Recognizing an arginine-rich surface on an HxlR family regulator

A surface crowded with arginines poses a mixed chemical problem. Each arginine ends in a positive charge that can pair with a carboxylate, yet its stem can pack like a hydrocarbon, and water competes for every polar contact. The site studied here, on an HxlR family transcriptional regulator from Rhodococcus, set such residues among nonpolar and hydroxyl-bearing side chains on helices, strands and loops.

The target sequence was: MAQEGTSKSVDYLQGTDQVTADCCHGGRDAYQWDSREDCEVRQILDRIADKWSLLVIALLDERTLRFGELRREIDGISTRMLTVTLRNLERDGVVQRRMYPEIPPRVEYKLSPLGTTLLSTIQSLVTWTEQHRGAIAQARELFDASTSDVS

The starting design, a 75-residue minibinder, was: SPFMSEEDLAFFDRNPGGDFSPGERAYALSILERYRREHAGDPEAVRLYDQVIDAVERRPDIDDALHLLLEYQPN

Computed backbone of the complex, before any changes:
Amino acid sequence: MAQEGTSKSVDYLQGTDQVTADCCHGGRDAYQWDSREDCEVRQILDRIADKWSLLVIALLDERTLRFGELRREIDGISTRMLTVTLRNLERDGVVQRRMYPEIPPRVEYKLSPLGTTLLSTIQSLVTWTEQHRGAIAQARELFDASTSDVS
Amino acid sequence: SPFMSEEDLAFFDRNPGGDFSPGERAYALSILERYRREHAGDPEAVRLYDQVIDAVERRPDIDDALHLLLEYQPN
Repeated sequence: MAQEGTSKSVDYLQGTDQVTADCCHGGRDAYQWDSREDCEVRQILDRIADKWSLLVIALLDERTLRFGELRREIDGISTRMLTVTLRNLERDGVVQRRMYPEIPPRVEYKLSPLGTTLLSTIQSLVTWTEQHRGAIAQARELFDASTSDVS
Repeated sequence: SPFMSEEDLAFFDRNPGGDFSPGERAYALSILERYRREHAGDPEAVRLYDQVIDAVERRPDIDDALHLLLEYQPN
């Protein structure tokens, strides 16, 4: 299918060219990243979309915290969810885990250098939300009023 | 993978930090001792359950001990 030739998949002889489907490529194919579960861009965007991950990253701003401290500062998070959240962030290189051989062992978490750069991006999103809070509230009120009138 | 059922984990989630009444503490220990017995063939699981049991008895750090248990992936 030269018809697909403009969106061409790899169809090369062995070893003559290295073509990697870049799930993270920008431009008009920017959303191709959502078709692969192992794409790093999708995985990081999943963290931004995950409120538990956002809260953990924000709480670790210039702090090293124990698991129990994080648990108590995040209302509504279960022990299982915080465990999974921290595992994912560690796997992505966003947080660093340290275990001290005490009795019982103490486990602490801090942001990695990569995690600190991600926190900066998250803070920009928060700033946007704060700057537009009034407009968002007004839009919600208009929507709710029109929905109530329709029913 | 977690060894505890979701229902039993929810009991601990309702008492973060292990702020148990005496009756709740006895119940927590009964849950943990049952799971410890069920996993007696896995020495690392037994050790992890013993850490949670110790934390329930002594406070603090039950959340830390539960976390280590939930991280454990048996073969």

All structures and binding effects were predictions, obtained by scoring modelled interfaces rather than by measurement. A script chose the substitutions, and each candidate was made from and compared with the parent, the best design up to that point.

The first candidate, D13I/L68M, was inferior by the score. In the parent, Asp13 on the binder's first helix formed a salt bridge with target Arg71, lay against Ser78 and hydrogen-bonded to Thr79, while binder Leu68, on the fourth helix, touched target Pro105 and Val107. The candidate had no reliable pose. Isoleucine could not supply the aspartate's polar side-chain bonds, a plausible cause, although the methionine may also have contributed.

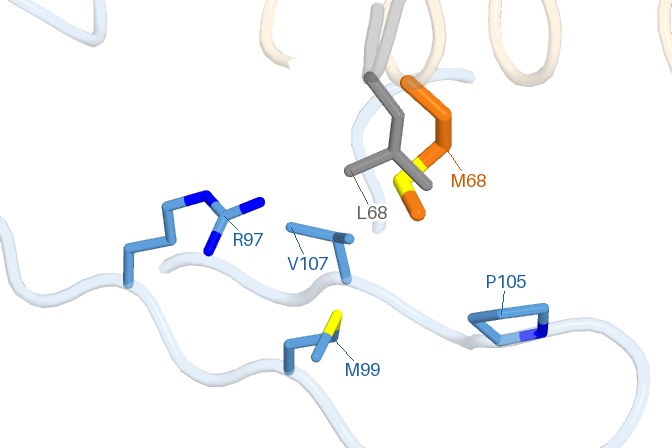
L68M beside target Arg97, Met99, Pro105 and Val107, with the old side chain gray, the new one orange and the target's residues blue. In every panel, a dashed line is a polar contact in that particular model; the text follows the consensus of the predictions, so the two can differ.

E6W left the score essentially unchanged, and the parent was retained. Glu6, on the first helix, had both lain against target Arg80 and paired with its charge. Tryptophan kept only the packing, while binder Asp64 and His67 gained contacts with target Val107. The salt bridge appeared to be replaceable.

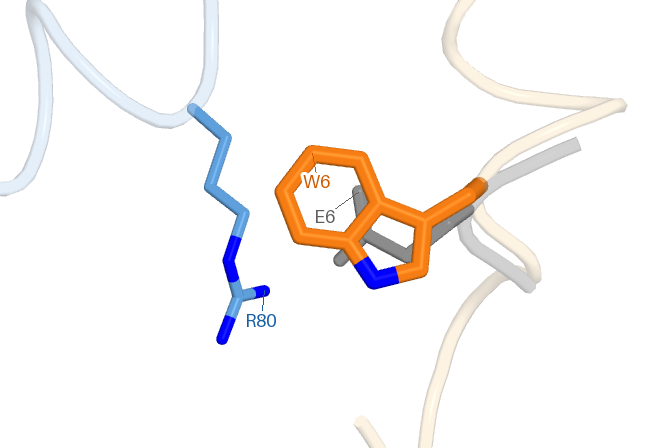
E6W beside target Arg80.

The candidate E6D/D63K proved inferior, and its placement was uncertain. It shortened the acid facing target Arg80 and reversed the charge of binder Asp63, which had touched target Phe67 and paired with Arg72. Repulsion between lysine and the nearby arginines was a reasonable suspect, but neither substitution was tested alone.

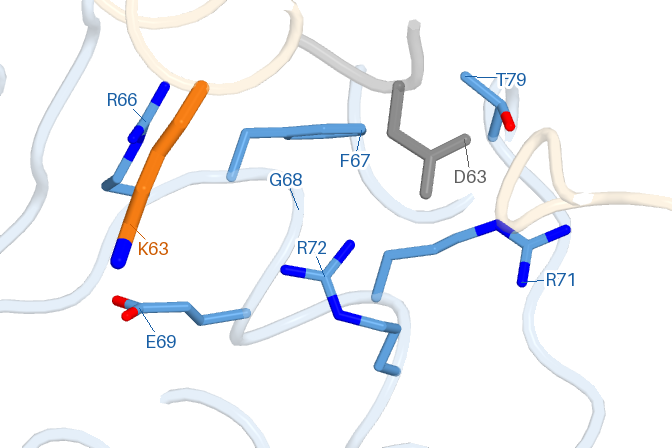
D63K, laid onto the parent's pose, near target Arg66, Phe67, Arg71 and Arg72.

D13V/G17P was inferior to the parent by the score. Valine removed the carboxylate that had engaged target Arg71 and Thr79, and proline stiffened a binder loop where glycine had only grazed target Arg72. No dependable pose emerged. The result again suggested a need for Asp13, with the proline as a confounding change.

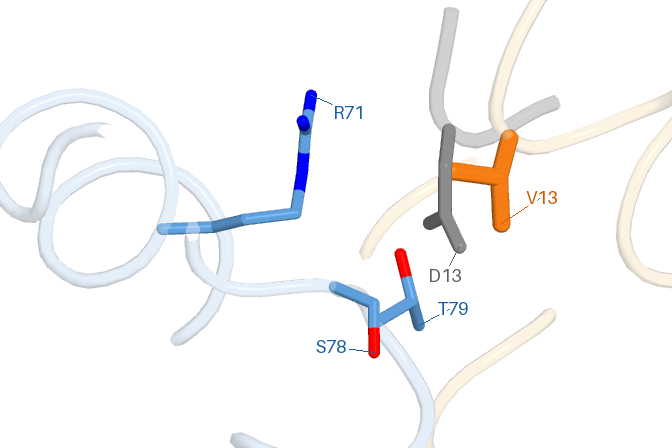
D13V beside target Arg71, Ser78 and Thr79.

With V52I/E71L, the score rated the candidate superior, and it became the parent. Glu71, on the binder's fourth helix, had made a salt bridge to target Arg97 and a hydrogen bond to Tyr109. Leucine instead nestled against Thr83, Arg87 and Arg97, and the binder's third helix gained contacts with target Ile103 and Pro104. Nonpolar packing on arginine stems may have been worth more than the charge pair. Position 52 had no steady target contact before or after, though an indirect contribution remained possible.

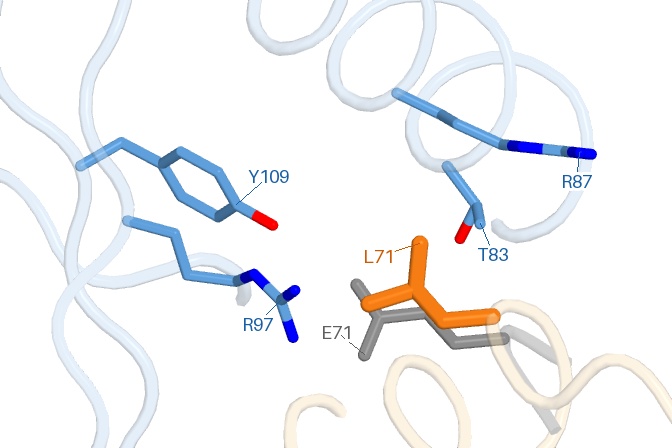
E71L among target Thr83, Arg87, Arg97 and Tyr109.

R59Q/L71I gave an inferior score. Binder loop position 59 stayed out of steady contact, while isoleucine at 71 kept target Arg97 but lost Thr83 and Arg87. The third helix also rearranged its contacts with the target's Ile103–Pro105 loop. Branching nearer the backbone probably made isoleucine a poorer fit than leucine, although the pairing left this unproven.

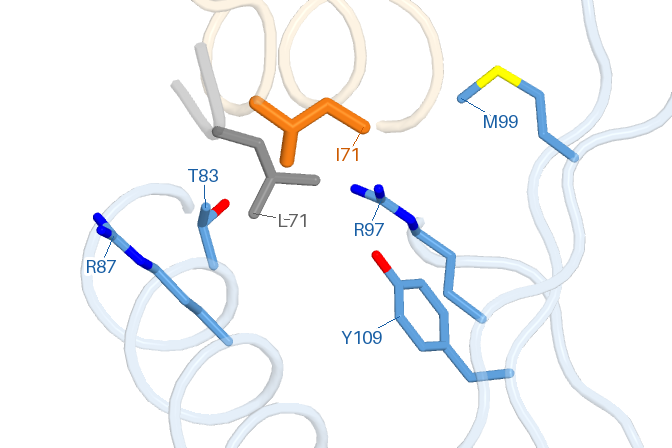
L71I among target Thr83, Arg87, Arg97, Met99 and Tyr109.

The single substitution L68Q was far inferior by the score. Binder Leu68 had by now been resting on target Met99, Pro105 and Val107, and with glutamine the complex could not be placed with confidence. An amide on this nonpolar patch would presumably give up water without finding good hydrogen-bond partners.

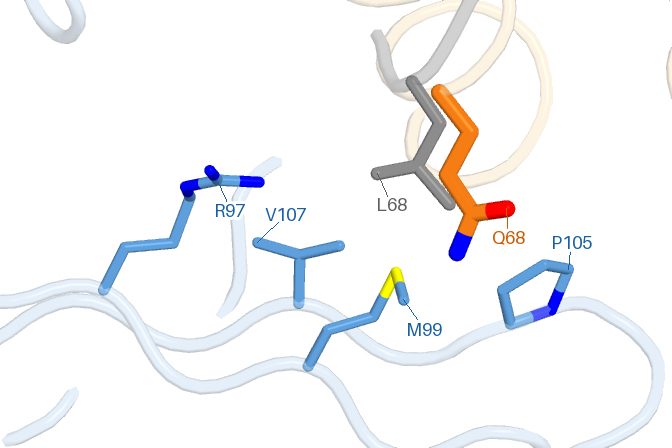
L68Q beside target Arg97, Met99, Pro105 and Val107.

D13W also yielded a far inferior score, along with an unreliable pose. This candidate isolated the binder aspartate that had engaged target Arg71, Ser78 and Thr79. Lost polar bonds, perhaps aggravated by the bulk of the indole, would account for it and would fit the earlier isoleucine and valine candidates.

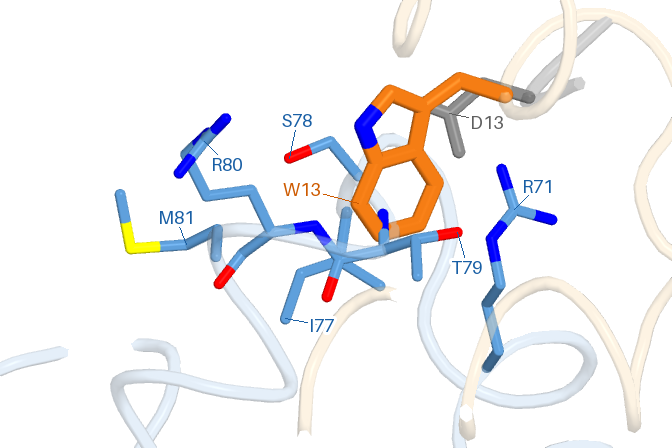
D13W, laid onto the parent's pose, near target Arg71, Ser78, Thr79 and Arg80.

The score judged D63F/D64W far inferior. At the start of the binder's fourth helix, Asp63 had lain against target Phe67 and Gly68, while Asp64 paired with Arg66 and hydrogen-bonded to the backbone of Gly68 and Val107. No trustworthy pose was found. Two large rings probably crowded this region as well as removing its negative charge, but their separate effects were unknown.

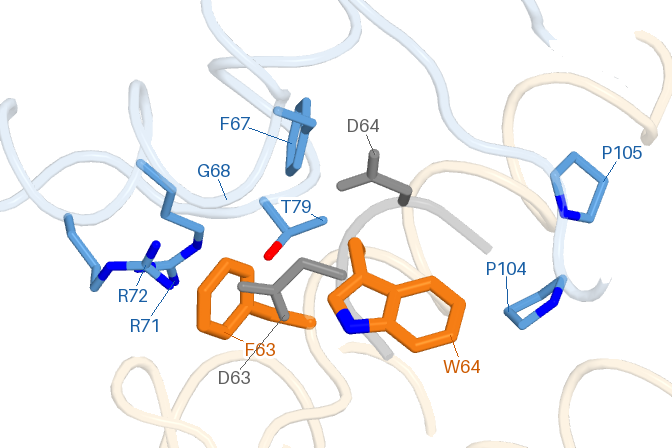
D63F/D64W near target Phe67, Gly68, Arg71, Arg72, Pro104 and Pro105.

Q73E was superior by the score and was carried forward. Gln73, in the binder's terminal loop, had scarcely reached target Arg87. Glutamate formed a salt bridge with Arg80 instead, and binder Asp63 paired with target Arg72 again. Adding charge with almost no change in size seemed to put a little-used position to work.

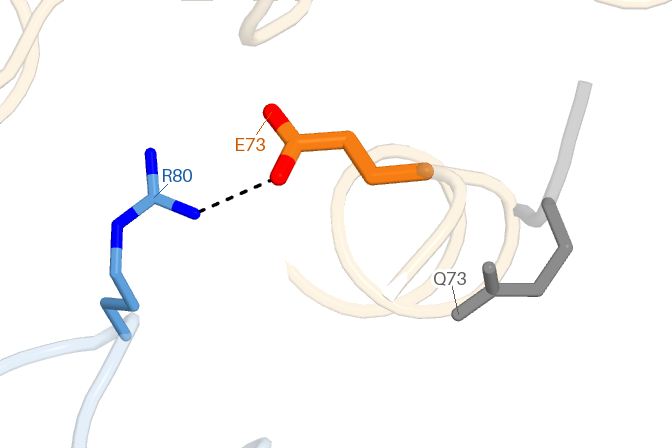
Q73E beside target Arg80, with the old binder laid onto the new pose.

P60Q produced a far superior score, making this candidate the parent. In the loop before the binder's fourth helix, proline had only brushed target Pro104, whereas glutamine packed against it. Binder Leu66 also came to rest on target Thr79. These modest additions did not fully explain so large a gain; release of proline's backbone constraint may have let the binder settle more closely.

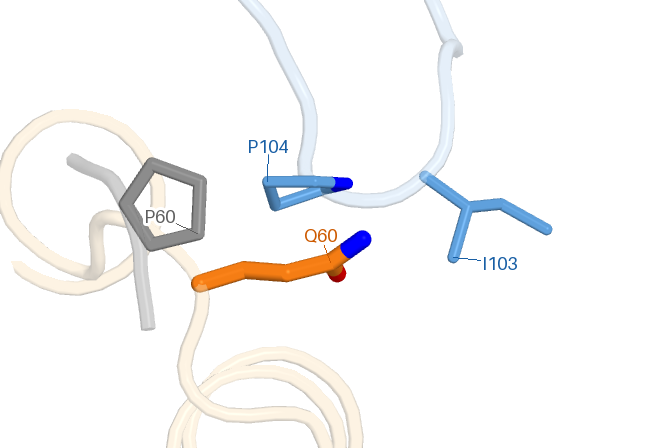
P60Q beside target Ile103 and Pro104.

L66E was comparable to the parent by the score and was not adopted. On the fourth helix, glutamate touched target Thr79 as leucine had, while binder contacts around target Arg71 and Arg80 were reshuffled, with both gains and losses. The position evidently did not require a wholly nonpolar side chain.

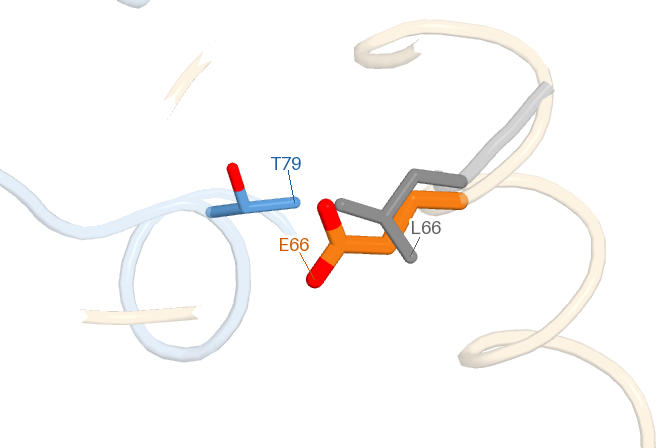
L66E beside target Thr79.

The score barely distinguished L68I from the parent, which stayed in place. Isoleucine covered the same target residues as leucine, namely Met99, Pro105 and Val107. This patch apparently accepted either branching pattern in an aliphatic side chain of that size.

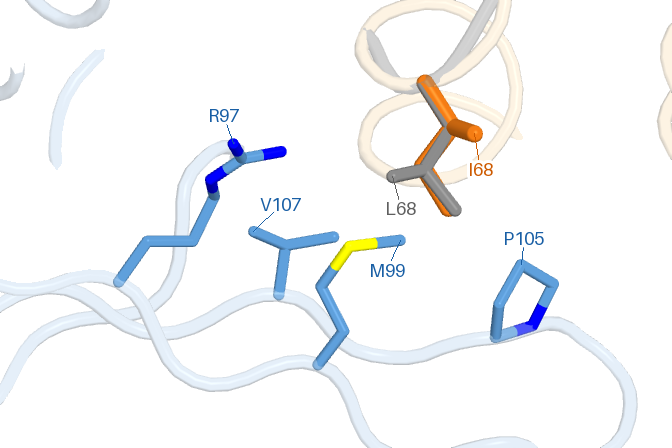
L68I beside target Arg97, Met99, Pro105 and Val107.

D64L/E73D emerged far inferior by the score. Leucine at 64 still touched target Val107 but lost the salt bridge to Arg66 and the hydrogen bonds to the target backbone. The shorter acid at 73 no longer paired with Arg80, making only a backbone hydrogen bond with Arg87. Contacts from the binder's amino-terminal end also thinned. Either lost charge pair could have mattered.

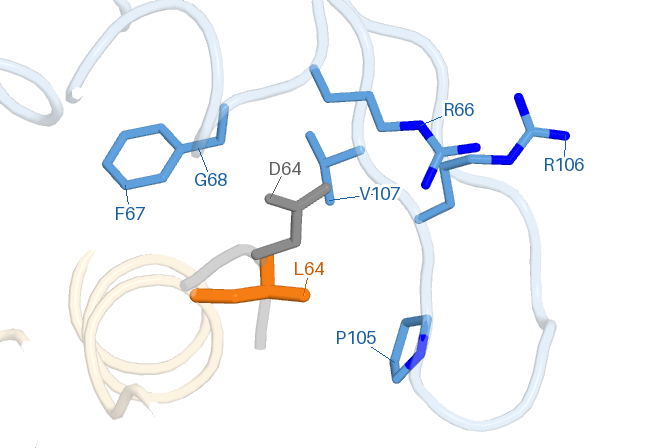
D64L beside target Arg66, Phe67, Gly68, Pro105, Arg106 and Val107.

Q60F scored about level with the parent and was set aside. Phenylalanine kept the contact with target Pro104 and added Ile103, without a predicted benefit. That such different side chains served equally supported the inference that the earlier gain owed more to leaving proline than to glutamine's amide.

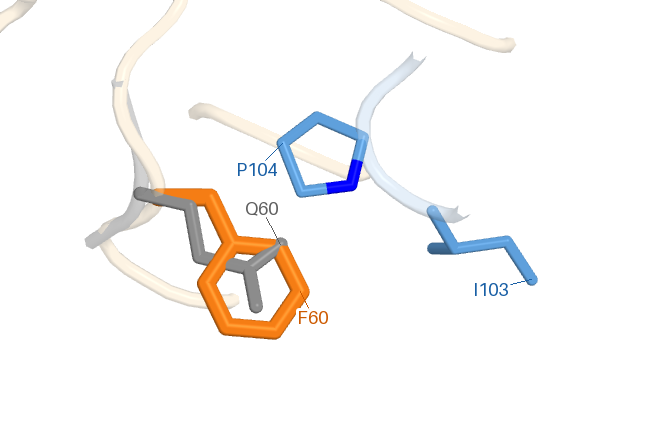
Q60F beside target Ile103 and Pro104.

For Q51D the score was effectively the same, so the parent stood. On the third helix, aspartate lay against target Pro105 as glutamine had, and binder Ala55 picked up a contact with target Pro104. The new charge found no partner and seemed to be merely tolerated.

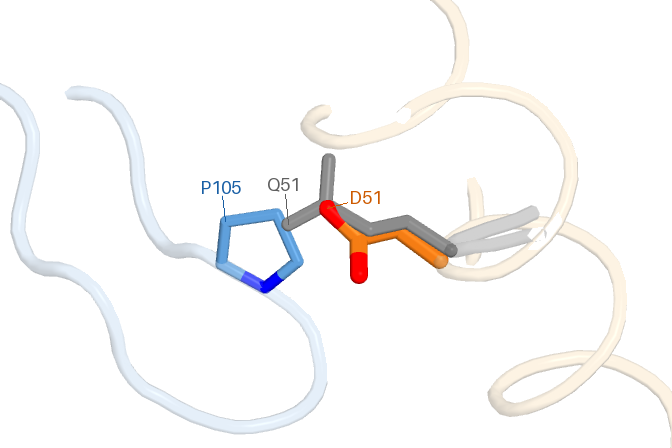
Q51D beside target Pro105.

L68F was rated inferior by the score. The ring still contacted target Met99, Pro105 and Val107, but neighboring binder His67 lost its packing on Val107. Phenylalanine may have been too bulky for the space that leucine and isoleucine filled, so nonpolar character alone appeared insufficient.

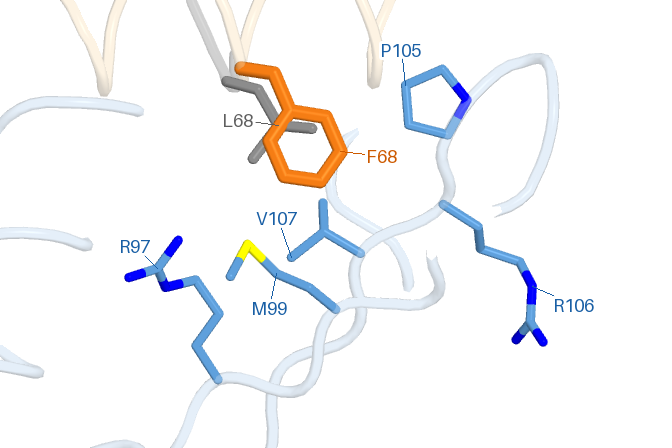
L68F beside target Arg97, Met99, Pro105, Arg106 and Val107.

The score for R58M/L71P was far inferior. Methionine lost the faint contact of binder Arg58 with target Ile103. Proline gave up leucine's packing on target Thr83, Arg87 and Arg97, leaving a backbone hydrogen bond with Arg87, and binder Gln60 and Leu66 lost their contacts too. Proline, which can also distort a helix, was the likelier cause, though it was not isolated.

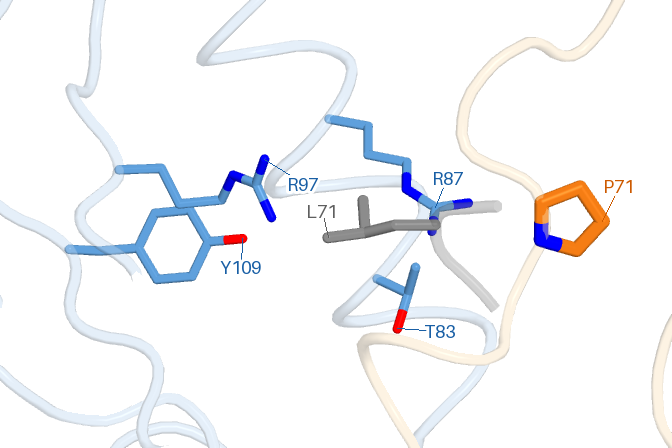
L71P among target Thr83, Arg87, Arg97 and Tyr109.

D54F/D64N came out inferior by the score. Binder Asp54 had hardly met target Ile103, and phenylalanine made no steady contact. Asparagine at 64, despite resembling aspartate in shape, lost the Arg66 salt bridge and the bonds to the target backbone, only skimming the surface. Binder Ala65 and Leu66 also lost their packing. This suggested a need for the charge at 64, though a second substitution was again present.

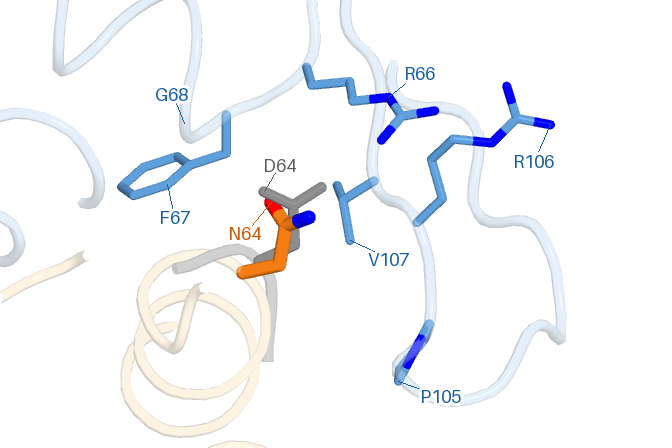
D64N beside target Arg66, Phe67, Gly68, Pro105, Arg106 and Val107.

The best design overall was the eleventh candidate, carrying V52I/P60Q/E71L/Q73E. It was far superior to the starting design by the score, and its interface was predicted with confidence.

Its sequence was: SPFMSEEDLAFFDRNPGGDFSPGERAYALSILERYRREHAGDPEAVRLYDQIIDAVERRQDIDDALHLLLLYEPN

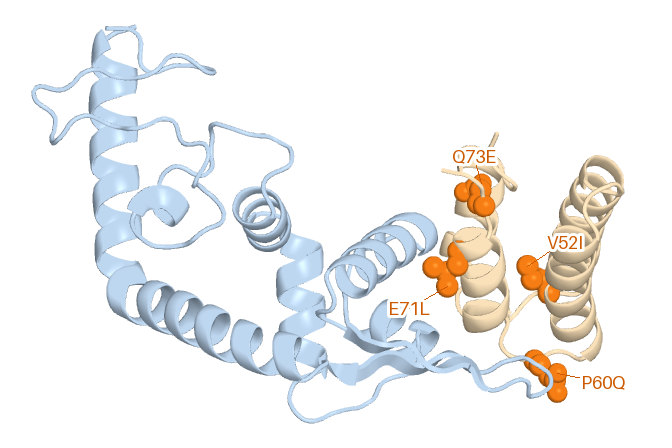
The final complex, with the target pale blue, the binder pale orange and the side chains differing from the start as orange spheres.

For this target, the predictions favored well-placed acids around a closely fitted helix. Binder Asp13 engaged target Arg71 and Thr79, Asp64 engaged Arg66 and the nearby backbone, and Glu73 reached Arg80. The nonpolar patch of target Met99, Pro105 and Val107 preferred leucine or isoleucine at binder position 68, while Thr83, Arg87 and Arg97 appeared best served by leucine at 71. Binder His67, hydrogen-bonded to target Thr83 and Tyr109, and Leu70, packed on Thr79, Arg80 and Thr83, were central in the model but never varied. Position 60 did well with glutamine or phenylalanine, and positions 6, 51 and 66 each tolerated a change.

The predictions disfavored nonpolar replacements for Asp13, glutamine or phenylalanine at 68, and proline at 60. On the less certain evidence of paired substitutions, they also argued against removing the charge at 64, placing lysine or a ring at 63, shortening Glu73, and putting isoleucine or proline at 71.